# Substitutions in an antibody Fv against an HNH domain-containing protein

The starting design was an antibody Fv modelled against an HNH domain-containing protein from Xanthomonadaceae, of which the sequence here may be a single domain.

Target: MSNKRLKSLRIRAFHAQSGCCFYCDLPMWLALPNELGLIPRSARPYQCTAEHLIAKQDGGLDVPENIVAAHTRCNQGRHKRQGPAPSPDVFKQLVRKRLAMGRWWPTPPTGTHIGC

Starting design: VH: EVQLVESGGGLVQPGGSLKLSCAASGFTFSSSTMNWVRQAPGKGLEWVARILNSYYSYDTYYADSVKDRFTISRDDSKNTAYLQMNNLKTEDTAVYYCARESSDIGGDFAYWGQGTLVTVSS VL: QTVVTQEPSLTVSPGGTVTLTCGSSTGAVGDDDLVNWVQQKPGQAPRGLIGSMRNRLSGTPARFSGSLLGGKAALTLSGVQPEDEAEYYCLLLGDDYDVFGGGTKLTVL

All structures and binding outcomes were computed, not measured. Numbering is sequential along each chain. Binder residues are marked VH or VL, and unmarked residues belong to the target.

The Fv sat on a strongly basic surface. VH E101 and VL D98 formed salt bridges with the target's R103, while VH D104, VL D33 and VH D108 paired with K80, K97 and R98, respectively. CDR-H2 lay against the loop from G102 to P108, and CDR-L2 reached R81 and Q82. This design was the first baseline, the running best on which each variant was built and against which it was judged.

## VH E101→W and VL L93→W

Both original residues met R103, VH E101 through a salt bridge and VL L93 through packing. With the tryptophans introduced, the predicted verdict was severely impaired binding, and the baseline stood. The variant could not be placed reliably on the target. Lost charge pairing and crowding around R103 were plausible causes.

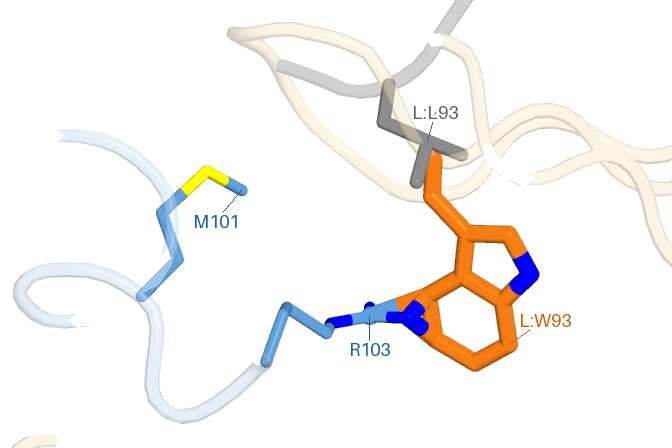
VL L93→W is shown with the old side chain in gray, the new one in orange, and target M101 and R103 in blue. Here and below, any dashes link polar atoms that lie close in one sampled model; the text goes by what most predictions agree on, which may be fewer bonds.

## VH I105→F and VL L34→I

VH I105 had touched W104 and hydrogen-bonded to R98 through its backbone, while VL L34 rested against R98 and M101. The variant showed improved predicted binding and became the baseline.

VH F105 lay against G77, K80 and W104, and VL I34 kept the leucine's partners. VH G106 also gained a backbone-to-backbone hydrogen bond with R103. The larger ring may have filled the space better, although neither substitution was tested alone.

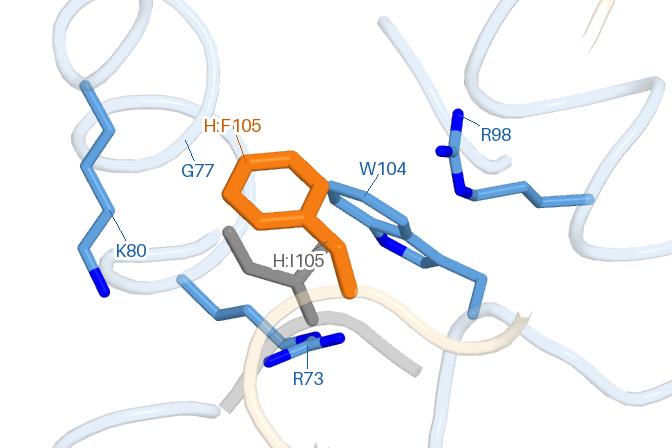
VH I105→F is shown with target R73, G77, K80, R98 and W104.

## VL R54→H

VL R54 had held its positive charge near R81 and made a backbone hydrogen bond to Q82. The computed outcome was a more stable complex, and the histidine was carried forward. VL H54 both hydrogen-bonded to R81 and packed against it. A mostly neutral ring probably turned a repulsive pairing into a useful contact.

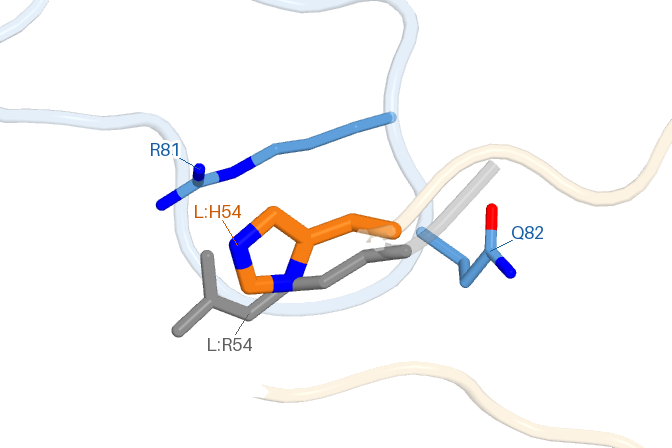
VL R54→H is shown beside target R81 and Q82.

## VH Y56→N

In CDR-H2, VH Y56 had contacted G102 and P108 and hydrogen-bonded to the W105 backbone. Predicted binding went down with asparagine, so the tyrosine stayed. VH N56 retained only the G102 contact, which suggested that it was too short to span this loop.

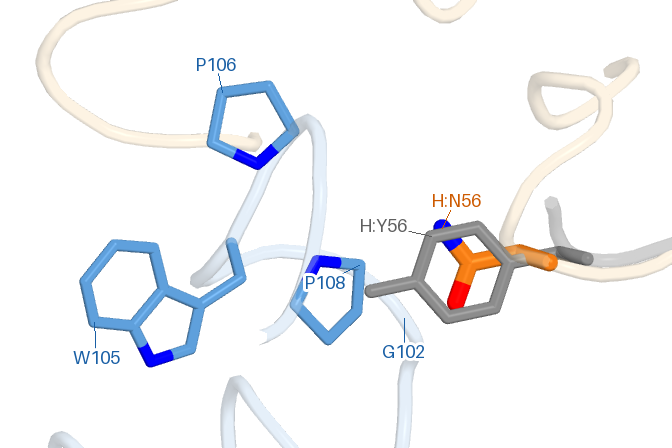
VH Y56→N is shown with target G102, W105, P106 and P108.

## VH Y56→W and VL D32→Q

VH Y56 had bridged G102, W105 and P108, while VL D32 touched Q93. With these substitutions, the modelled verdict was a large impairment, and neither was kept.

VH W56 still reached G102 and P108 but lacked the bond to W105. VL Q32 touched K97, and VH G106 lost its hydrogen bonds to R98 and R103. Both replacements for VH Y56 gave up the W105 bond, hinting that the hydroxyl mattered, though removing the VL charge may also have contributed.

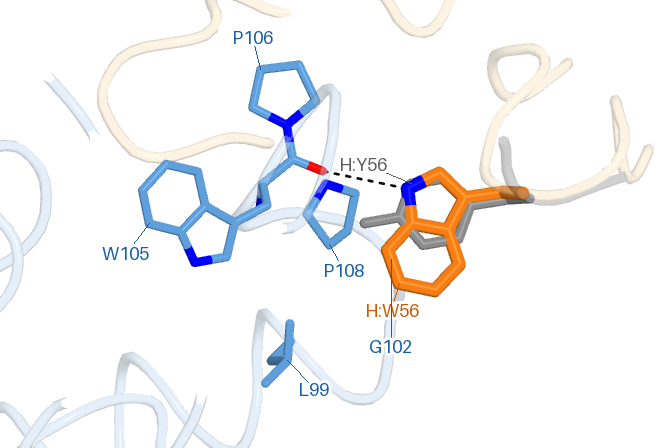
VH Y56→W is shown with target L99, G102, W105, P106 and P108.

## VH R50→Y and VL D98→I

VH R50 had lain against R103 despite their like charges, and VL D98 formed a salt bridge with the same arginine. The variant showed essentially unchanged predicted binding and was not adopted.

VH Y50 packed and hydrogen-bonded with R103, whereas VL I98 only grazed it. Contacts along CDR-H3 also rearranged. Relief of repulsion may have offset the lost salt bridge.

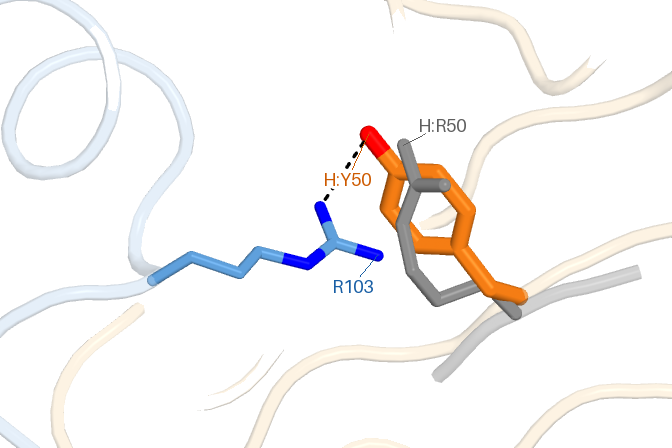
VH R50→Y is shown next to target R103.

## VH Y55→F

VH Y55 had rested on P108. The computed outcome was a complex of about the same stability, so the baseline held. VH F55 contacted T107 and P108, suggesting that the ring did the work here and the hydroxyl was dispensable.

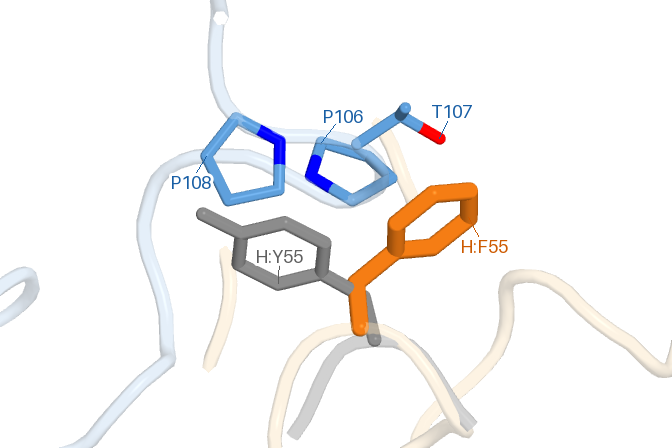
VH Y55→F is shown alongside target P106, T107 and P108.

## VH D104→T and VL D96→E

VH D104 had made a salt bridge with K80 and a backbone hydrogen bond to R73. VL D96 had no lasting contact with the target. Predicted binding went up, and both substitutions entered the baseline.

VH T104 kept the R73 bond without the salt bridge, and VL E96 still had no consistent partner. The backbones of VL D32 and VL D33 gained bonds to R98, while VH G106 lost its own and VH F105 left G77 and W104. Closer engagement by CDR-L1 may have helped, but the contacts at the substituted positions did not explain the gain.

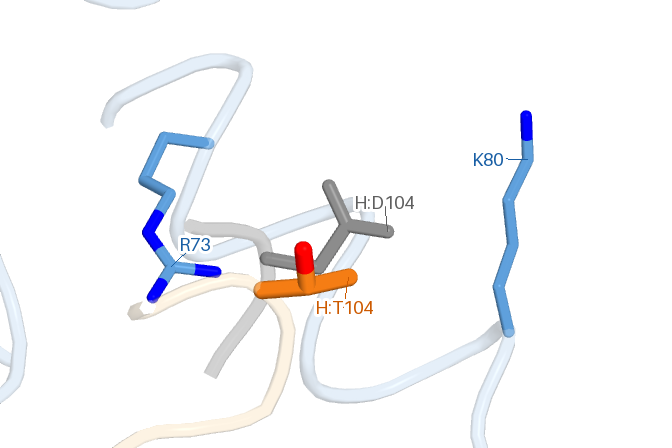
VH D104→T is shown with target R73 and K80.

## VL D33→W and VL N55→D

VL D33 had paired with K97 and bonded to R98 through its backbone. VL N55 had touched R81 and hydrogen-bonded to the Q82 backbone. Once both were replaced, the predicted verdict was much weaker binding, and the variant was dropped.

VL W33 merely brushed R98, and VL D55 made no persistent contact despite its negative charge. Losing polar anchors in CDR-L1 and CDR-L2 together probably accounted for the decline.

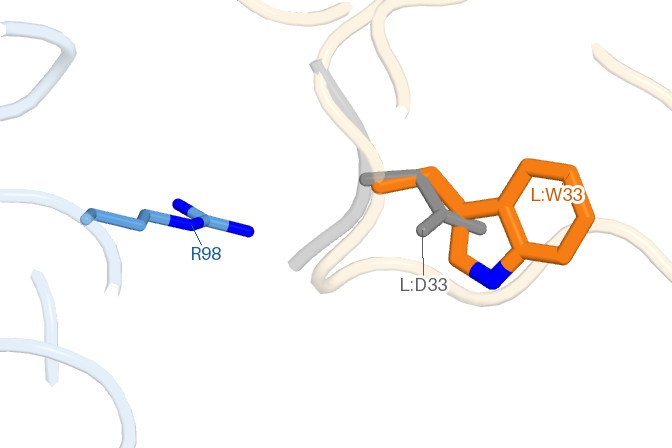
VL D33→W is shown near target R98, with the old binder laid onto the new pose.

## VH R50→D and VL G94→I

Both positions had bordered R103, VH R50 by packing and VL G94 by a backbone hydrogen bond. The variant showed greatly reduced predicted binding, leaving the baseline in place.

VH D50 formed a salt bridge with R103, but VL I94 lost the glycine's bond, and the backbone bonds from VH S103 to R73 and VL D33 to R98 disappeared. A branched side chain in place of glycine may have distorted CDR-L3, although the substitutions' effects could not be separated.

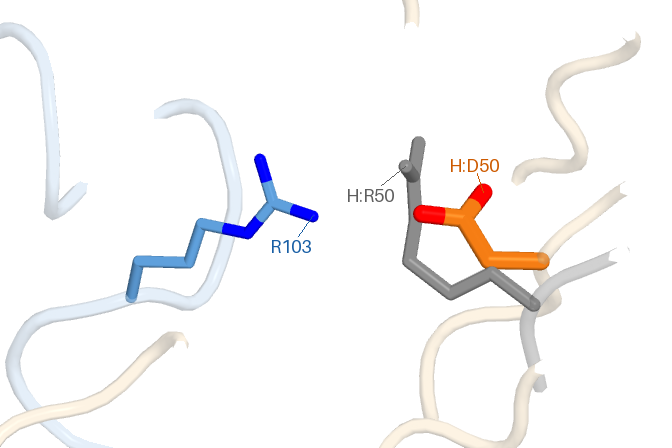
VH R50→D is shown beside target R103.

## VH S31→D and VL I34→L

VH S31 had only skimmed P106 and T107, while VL I34 sat against R98 and M101. The modelled outcome was a less stable complex, and the pair was set aside.

VH D31 remained peripheral. VL L34 exchanged M101 for R103, and the neighbouring contacts of VL D32 with K97 and VL D33 with R98 were lost. Isoleucine's shape may have seated CDR-L1 better on the target helix.

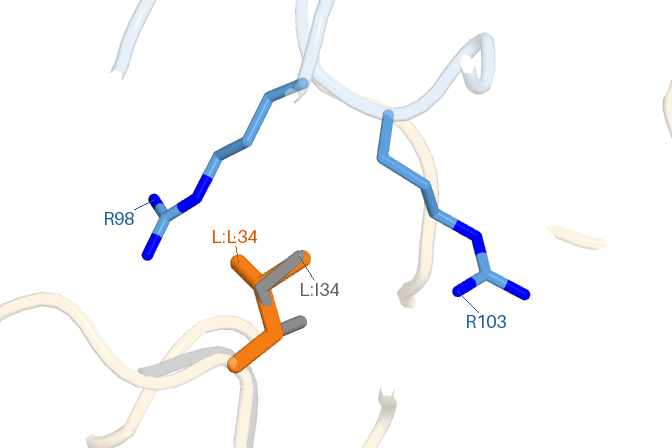
VL I34→L is shown with target R98 and R103, with the old binder superimposed on the new pose.

## VL H54→N and VL D98→Y

VL H54 had packed and hydrogen-bonded with R81, and VL D98 had paired with R103. Predicted binding fell sharply, and the baseline was retained.

VL N54 lost hold of R81, while VL Y98 hydrogen-bonded to R103. The Fv shifted, and the salt bridge from VH E101 to R103 broke. Since removing VL D98 had been tolerated alongside VH Y50, the damage may have come from uncompensated charge loss, tyrosine's bulk or the missing histidine.

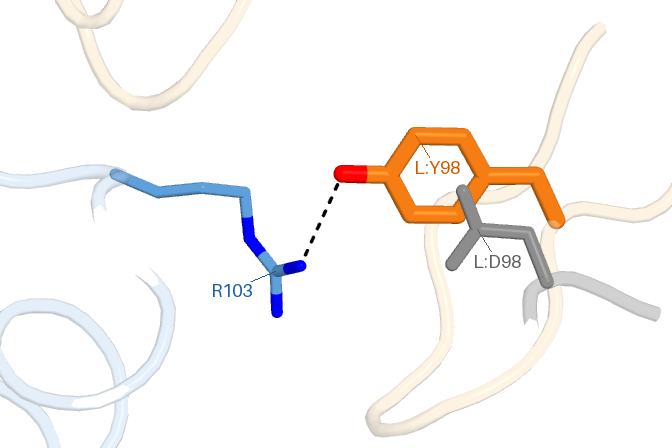
VL D98→Y is shown next to target R103.

## VH S103→P and VL I34→L

The VH S103 backbone had hydrogen-bonded to R73, and VL I34 had contacted R98 and M101. With proline and leucine introduced, the computed verdict was impaired binding, and neither was carried forward.

VH P103 lay against P106, and VL L34 again traded M101 for R103. The pose moved, losing the backbone bonds to R73 and the K97 salt bridge. Proline may have reshaped CDR-H3, but the leucine was also suspect, having appeared in an earlier decline.

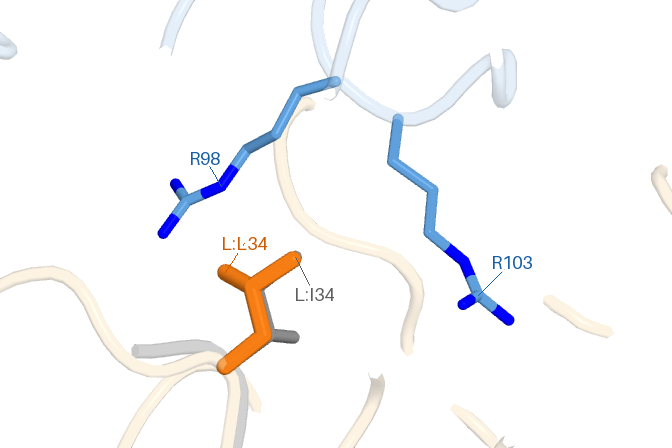
VL I34→L is shown beside target R98 and R103, with the old binder overlaid on the new pose.

## VH S103→L

VH S103, with its backbone bond to R73, was replaced on its own. Predicted binding stayed about level, and the serine was kept. VH L103 preserved that bond and added packing against R103 and P106, while VL D33 lost its bond to R98. Backbone geometry seemed to matter more here than side-chain size.

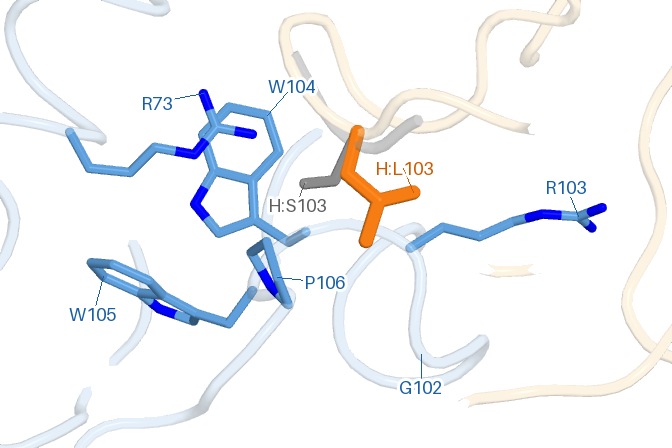
VH S103→L is shown with target R73, G102, R103, W104, W105 and P106.

## The resulting design

The best design carried VH D104→T, VH I105→F, VL L34→I, VL R54→H and VL D96→E. It was predicted to bind far better than the starting Fv, with moderate confidence in the modelled interface.

Final design: VH: EVQLVESGGGLVQPGGSLKLSCAASGFTFSSSTMNWVRQAPGKGLEWVARILNSYYSYDTYYADSVKDRFTISRDDSKNTAYLQMNNLKTEDTAVYYCARESSTFGGDFAYWGQGTLVTVSS VL: QTVVTQEPSLTVSPGGTVTLTCGSSTGAVGDDDIVNWVQQKPGQAPRGLIGSMHNRLSGTPARFSGSLLGGKAALTLSGVQPEDEAEYYCLLLGDEYDVFGGGTKLTVL

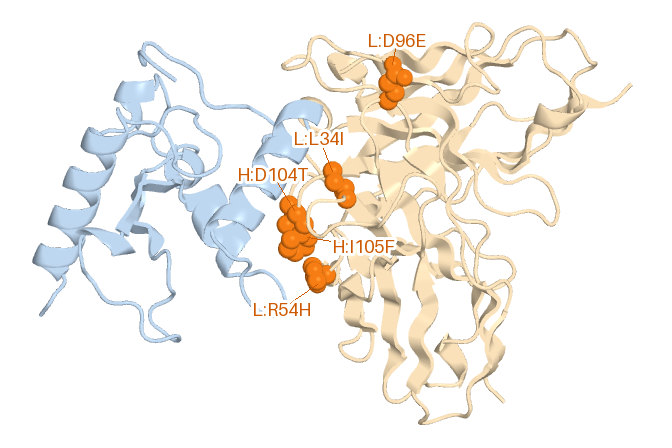
The final complex is shown with the target in pale blue, the binder in pale orange, and side chains that differ from the start as orange spheres.

The predictions favored acids at particular sites on this basic target: VH E101 and VL D98 around R103, and VL D33 against K97. Charge pairing alone was a poor guide, since one variant improved while losing the K80 salt bridge and another declined while gaining one with R103. Beside R81, histidine was preferred to arginine at VL 54, the only gain traced to a single substitution.

For packing, the models favored tyrosine at VH 56 and accepted tyrosine or phenylalanine at VH 55. Isoleucine at VL 34 and phenylalanine at VH 105 were supported only by paired substitutions. Backbone hydrogen bonds also carried the interface, from CDR-H3 to R73 and R98, from CDR-L1 to R98, and from VL G94 to R103. With the same caution about pairs, the predictions argued against tryptophans at VH 101 and VL 93, bulk at VL 33 or VL 94, proline at VH 103, and giving up the polar contacts of VL H54 and VL N55.